# Mutating a minibinder against a bacterial metal-sulfur cluster assembly factor

The target is a bacterial metal-sulfur cluster assembly factor.

Target sequence: MRMRRDLKNIDDPIIKDILDLLIPIQDPELGLSIVDLGLVYDIRYDLDKKELEIDVTLTTPYCPWGDAMLNQIEEAVKGYKGFQKVSVNVVWDPPYNPMEMAEDYIKEMIGLY

Starting binder: DLERELLELHEARREFLQRSFRELVEIRDFLRRAEARGEEDAEETRRARRELREVKEDFLFNFFESRRRIDEALAELQ

Co-folded model of the target and the binder:
Amino acid sequence: MRMRRDLKNIDDPIIKDILDLLIPIQDPELGLSIVDLGLVYDIRYDLDKKELEIDVTLTTPYCPWGDAMLNQIEEAVKGYKGFQKVSVNVVWDPPYNPMEMAEDYIKEMIGLY
Amino acid sequence: DLERELLELHEARREFLQRSFRELVEIRDFLRRAEARGEEDAEETRRARRELREVKEDFLFNFFESRRRIDEALAELQ
Repeated sequence: MRMRRDLKNIDDPIIKDILDLLIPIQDPELGLSIVDLGLVYDIRYDLDKKELEIDVTLTTPYCPWGDAMLNQIEEAVKGYKGFQKVSVNVVWDPPYNPMEMAEDYIKEMIGLY
Repeated sequence: DLERELLELHEARREFLQRSFRELVEIRDFLRRAEARGEEDAEETRRARRELREVKEDFLFNFFESRRRIDEALAELQ
């Protein structure tokens, strides 16, 4: 089982809606959208149990502003589709790689291509 | 102490990367305006292209090097 899913290529309207809700949230060290950076690794949900789980990473471990980012993620999706339990997890595998994971405009801007 | 070192490394990384990214955006916006005016060959435009390349190289180096320093500090914690 992969630890990171290619969420933008999954044809699931709930996943698409959640990604849209997360777009305005910025990585605390780069100040860029966590969605556009590719930092959102997975979205899992259960509509019957009203549970939502989001896996994200950071560009560095022990980021002092990481907890604030996690709170922003939780608040952004709170109440969408009646979800009652929202869990936001920090994950580290696979290691973040902007060459593979970031949107093209970010890669071009920071010199990756 | 180690916790203070980690905080300082993270603060320096954040400050550098955000400042460098703002500079990249400013240079790119200048170059886009120069292209729109047909000024691609002006000396100022050529100088900005060289600057953009240099700032990109510094951004990438520090993006990975600051992460490496943080990883190093954390390994000492373990």

Every structure and binding effect here is a computed estimate, not a measurement.

## Arg14 to Trp and Leu77 to Tyr

Mutating the binder's Arg14 to Trp and Leu77 to Tyr is a large predicted loss for binding. Arg14, on helix 1, had hydrogen-bonded to the target's Pro28 backbone and touched Glu29 and Trp65, while Leu77, on helix 2, had no stable contact. Losing the arginine is the likelier cause, but this candidate cannot be placed reliably on the target.

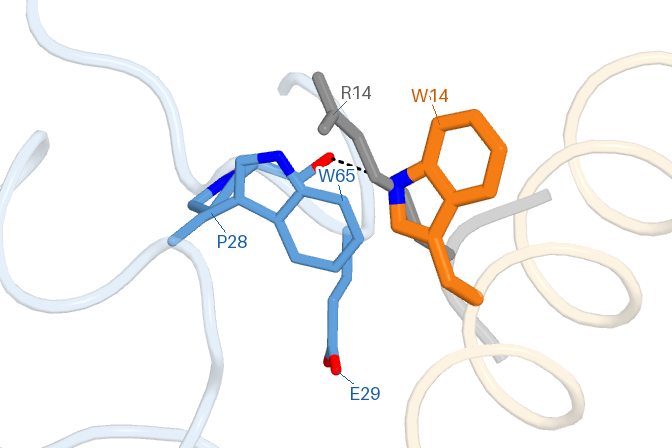
Arg14 to Trp, with the old side chain gray, the new one orange, and target Pro28, Glu29 and Trp65 blue. Here and below, any dashes link polar atoms that lie close in one sampled model; the text counts only contacts that most of the models share.

## Phe64 to Tyr and Asp71 to Glu

Benchmarked against the starting binder, the candidate with Phe64 to Tyr and Asp71 to Glu ranks higher for predicted binding. On helix 2, Tyr64 now grazes the target's Pro98 and Leu112, and the longer Glu71 rests against Pro61, which aspartate hardly reached. The binder's Arg67 also moves its hydrogen bond from the target's Thr59 backbone to Tyr96's. Either mutation could be responsible, and both carry forward.

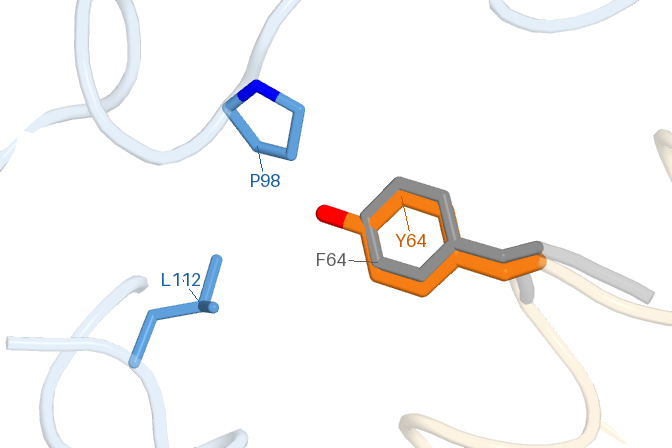
Phe64 to Tyr, with target Pro98 and Leu112.

## Val25 to Arg and Glu76 to Arg

Following Val25 to Arg and Glu76 to Arg, the binder is predicted to bind much more weakly. Val25's faint contact with target Met109 disappears, and neither arginine finds a lasting partner. These small contact changes don't explain so large a drop.

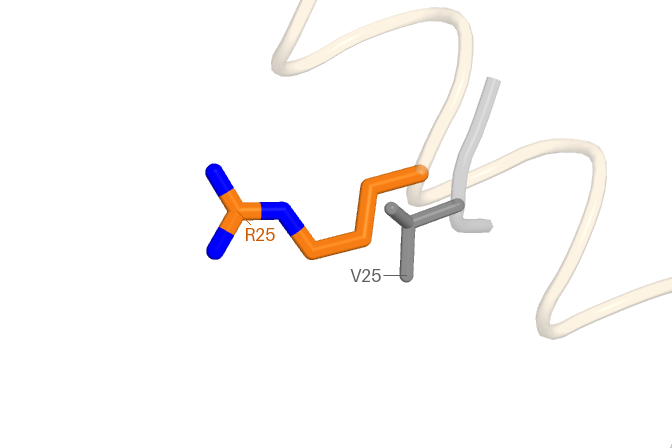
Val25 to Arg, with no target residue close enough to draw.

## Gln18 to His and Leu74 to Val

Gln18 to His with Leu74 to Val is a large loss for modelled binding. His18 keeps the hydrogen bonds to the target's Pro28 and Glu29 backbone, though it no longer lies against Glu29. Val74 still meets target Pro61 and Tyr62, so the cause is unclear.

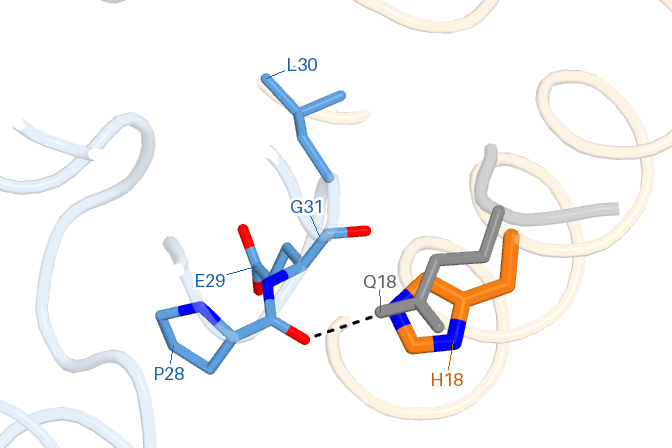
Gln18 to His, with target Pro28 through Gly31.

## Lys56 to Arg

Compared with the best design so far, the Lys56 to Arg candidate ranks higher for predicted binding. Lysine, on helix 2, hydrogen-bonded to the target's Glu108 backbone. Arginine keeps that bond and also reaches the Met109 backbone, probably because its branched tip can serve neighbouring carbonyls. Arg56 carries forward.

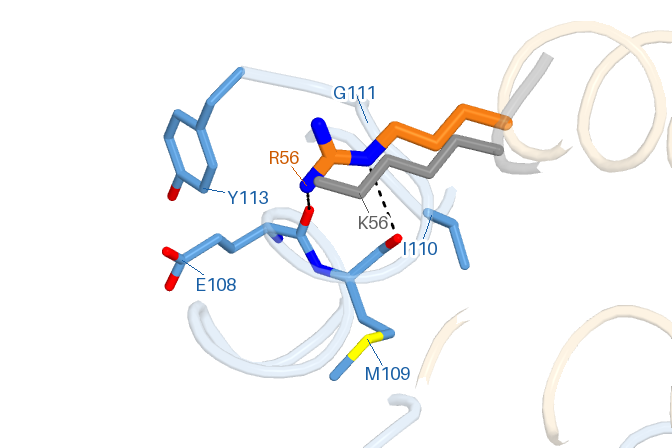
Lys56 to Arg, with target Glu108 through Gly111 and Tyr113.

## Ile70 to Pro

After Ile70 to Pro, the binder is expected to bind far more weakly. Isoleucine covered the target's Thr60 and Pro61, whereas proline makes no steady contact, and the binder's His10 loses hydrogen bonds too. Proline lacks a backbone amide hydrogen and may distort helix 2.

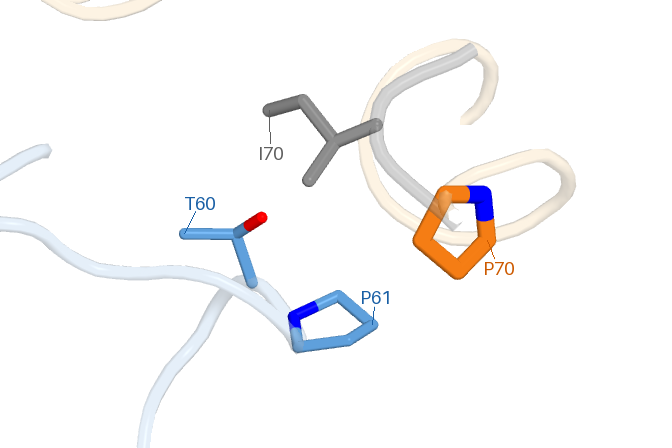
Ile70 to Pro, with target Thr60 and Pro61.

## Phe63 to Leu

Phe63 to Leu is a predicted loss for binding. The ring spanned the target's Leu30, Thr59, Tyr96 and Pro98, but leucine reaches only Leu30. This patch apparently needs breadth as well as hydrophobicity.

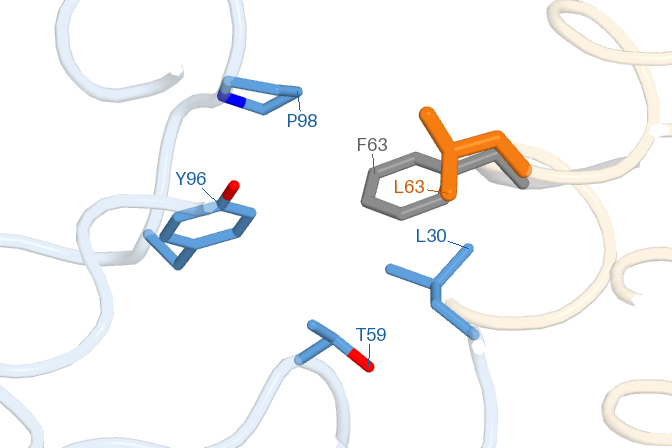
Phe63 to Leu, with target Leu30, Thr59, Tyr96 and Pro98.

## Arg56 to Gln and Leu74 to Val

Against the best design so far, Arg56 to Gln with Leu74 to Val ranks about equally for predicted binding. Glutamine preserves the hydrogen bonds to the target's Glu108 and Met109 backbone, suggesting that donating them matters more than charge. Valine keeps leucine's contacts. The pair is not adopted.

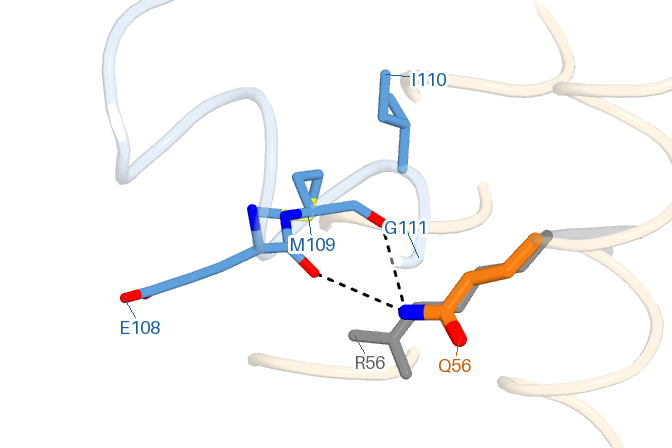
Arg56 to Gln, with target Glu108 through Gly111.

## Arg13 to Asn and Arg28 to Lys

Following Arg13 to Asn and Arg28 to Lys, both on helix 1, computed binding is much weaker. The short, neutral Asn13 gives up a salt bridge to target Glu29 and a hydrogen bond to Thr59. Lys28 gains a salt bridge with target Glu108, apparently too little to compensate.

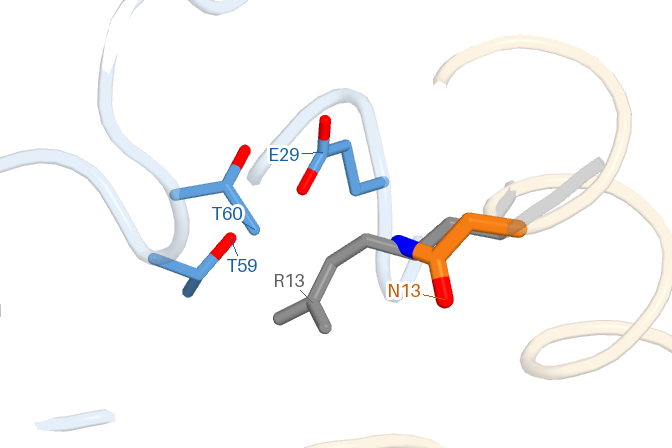
Arg13 to Asn, with target Glu29, Thr59 and Thr60.

## Arg56 to Tyr and Leu60 to Trp

Arg56 to Tyr with Leu60 to Trp is a loss for predicted binding. Tyr56 trades arginine's backbone hydrogen bonds for a bond to target Glu103, while Trp60 turns to the target's Pro98, Met99 and Ile106. The binder's Leu24, Val25 and Arg28 stop packing against target Met109, so the bulky rings may disturb the surrounding fit.

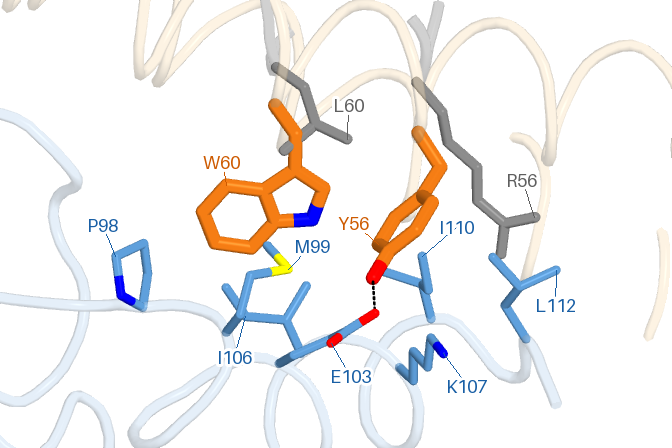
Arg56 to Tyr and Leu60 to Trp, with target residues including Pro98, Met99, Glu103 and Ile106.

## His10 to Tyr

Set beside the best design so far, His10 to Tyr ranks lower for modelled binding. On helix 1, tyrosine still lies along the target's Tyr62 to Trp65, but lacks histidine's hydrogen bonds to Glu29 and the Pro61 and Tyr62 backbone. The ring nitrogens seem to matter.

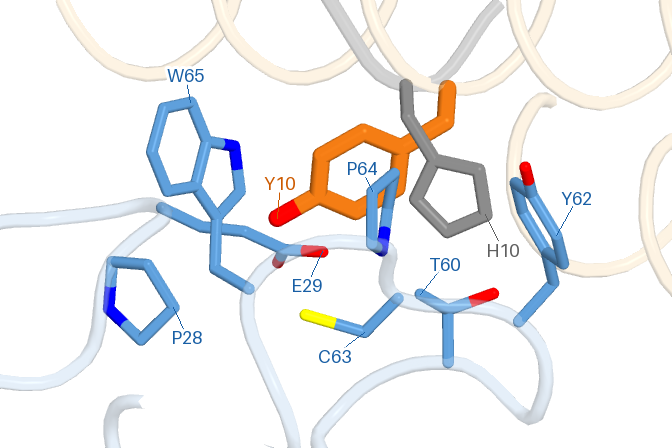
His10 to Tyr, with target residues including Glu29 and Tyr62 through Trp65.

## Gln18 to Trp

With Gln18 to Trp, the binder is predicted to hold the target more weakly. Tryptophan leans on the target's Leu30 and Gly31 but drops the hydrogen bonds to the Pro28 and Glu29 backbone. A slim amide may fit this loop better than either ring tried.

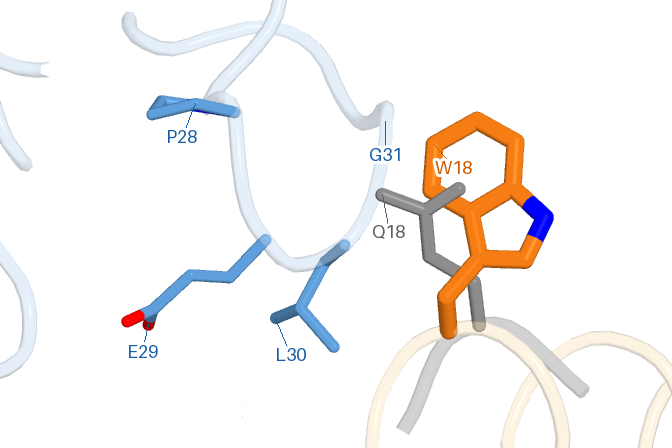
Gln18 to Trp, with target Pro28 through Gly31.

## Phe59 to Tyr and Leu74 to Val

Phe59 to Tyr with Leu74 to Val is a predicted gain for binding. On helix 2, Tyr59 keeps target Ile110 but leaves Leu30, and Val74 retains Pro61 and Tyr62. The binder's Gln18 newly touches target Gly31. These shifts don't clearly explain the gain, and neither mutation has been tested alone. Both carry forward.

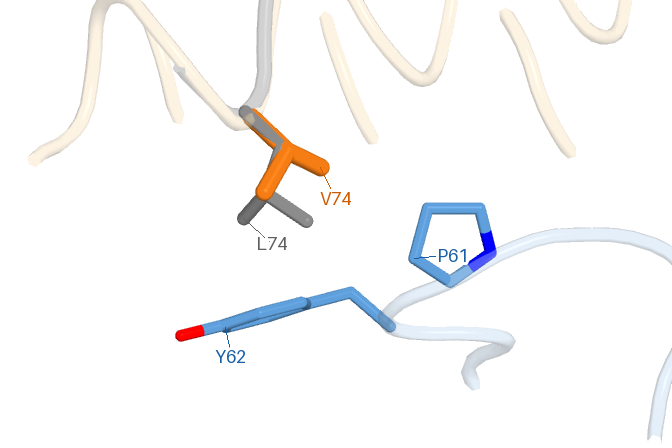
Leu74 to Val, with target Pro61 and Tyr62.

## Arg14 to Ile and Arg56 to Leu

Benchmarked against that updated design, Arg14 to Ile with Arg56 to Leu ranks far lower for predicted binding. Both arginines hydrogen-bonded to the target's backbone, which hydrocarbon side chains cannot do. That is a plausible cause, though the modelled complex is too uncertain to show new contacts.

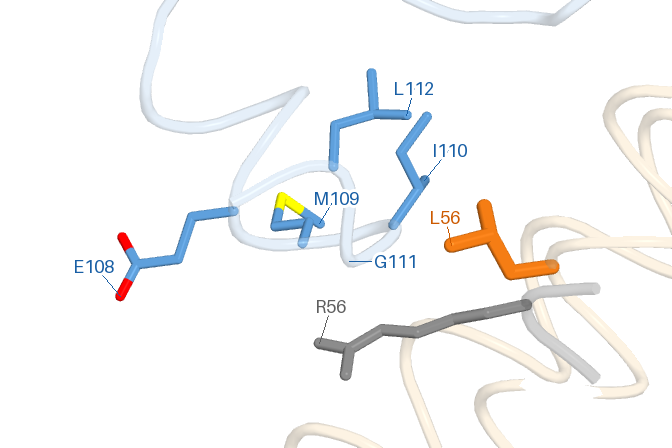
Arg56 to Leu, with target Glu108 through Leu112.

## Arg56 to Val and Tyr64 to Phe

Following Arg56 to Val and Tyr64 to Phe, expected binding is weaker. Val56 still touches the target's Ile110 and Gly111 but loses the backbone hydrogen bonds, while Phe64, like tyrosine, only skims Pro98. The lost bonds are the likelier cause, though either mutation could contribute.

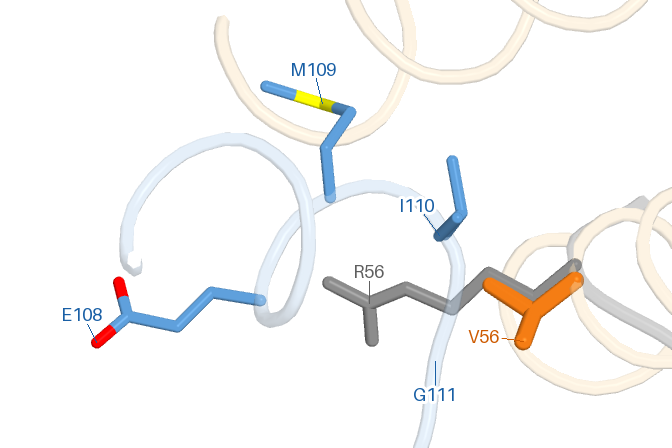
Arg56 to Val, with target Glu108 through Gly111.

## Arg28 to Met and Arg56 to Trp

Arg28 to Met with Arg56 to Trp is a large loss for computed binding. Arg28 had rested on target Met109, and Arg56 had bonded to the backbone there. Tryptophan may be a poor substitute, but no trustworthy arrangement of the complex emerges to confirm it.

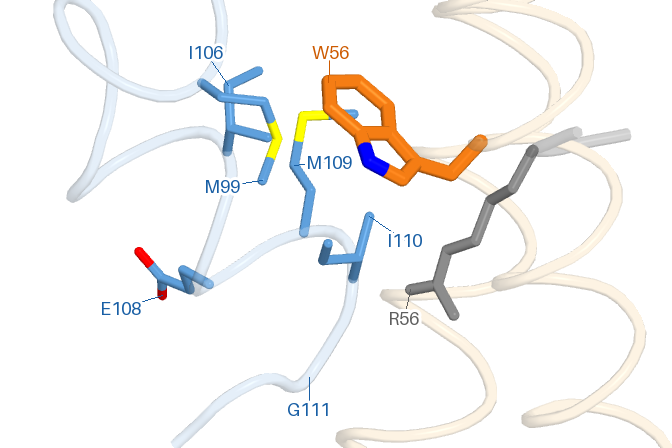
Arg56 to Trp, with target Met99, Ile106 and Glu108 through Gly111.

## Leu24 to Arg and Arg67 to Gln

Relative to the best design so far, Leu24 to Arg with Arg67 to Gln ranks much lower for predicted binding. Arg24 hydrogen-bonds to the target's Met109 backbone but leaves Ile110, and the binder's Leu17, Phe21 and Val25 lose hydrophobic contacts. Gln67 bonds to the backbone of target Thr59 instead of Tyr96. A charge in the greasy patch, the switched bond, or both may be responsible.

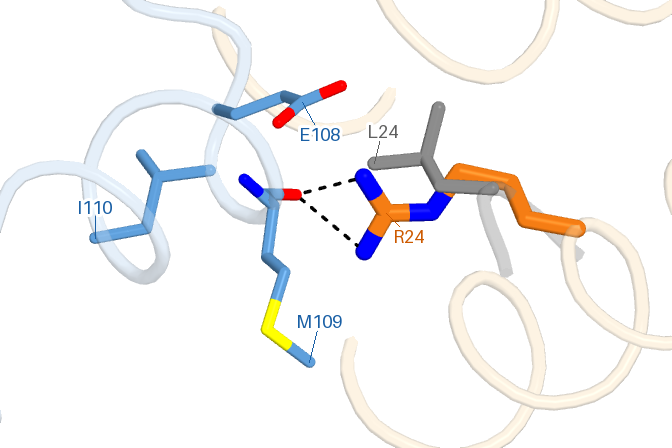
Leu24 to Arg, with target Glu108, Met109 and Ile110.

## Arg13 to Pro

After Arg13 to Pro, the binder is predicted to bind far more weakly. The salt bridge to target Glu29, the hydrogen bond to Thr59 and the contact with Thr60 all vanish. Asparagine lost the same polar bonds, so they probably matter beyond any strain proline puts on helix 1.

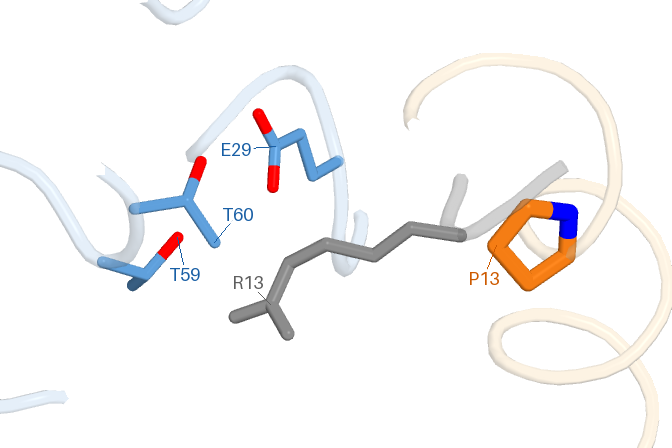
Arg13 to Pro, with target Glu29, Thr59 and Thr60.

## The final design

The best design overall combines Lys56 to Arg, Phe59 to Tyr, Phe64 to Tyr, Asp71 to Glu and Leu74 to Val, all on helix 2. It ranks far above the start for predicted binding, with a confidently modelled interface.

Final binder: DLERELLELHEARREFLQRSFRELVEIRDFLRRAEARGEEDAEETRRARRELREVREDYLFNFYESRRRIEEAVAELQ

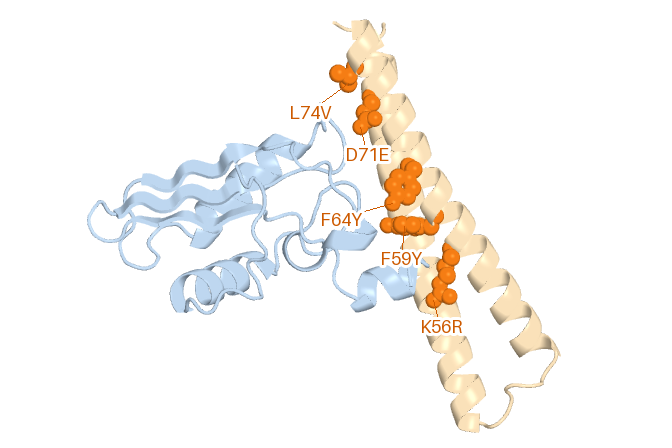
The final complex, with the target pale blue, the binder pale orange and the mutated side chains as orange spheres.

## What this target wants

The predictions favor hydrogen-bonding side chains facing the target's loops around Glu29 and Pro61. On the binder, that means His10, Arg13 with its salt bridge, Gln18 and probably Arg14. Position 56 favors a flexible donor that reaches the target's Glu108 and Met109 backbone: arginine, or perhaps glutamine.

They also favor a broad ring at binder position 63 and isoleucine at 70. The binder's Phe21, Leu24 and Val25 supply hydrophobic cover around target Met109, though their separate contributions are untested. Tyr64 with Glu71, and Tyr59 with Val74, are supported only as pairs.

The predictions disfavor proline at helical contact positions, shrinking Phe63, and trading interface hydrogen bonds for hydrophobic bulk.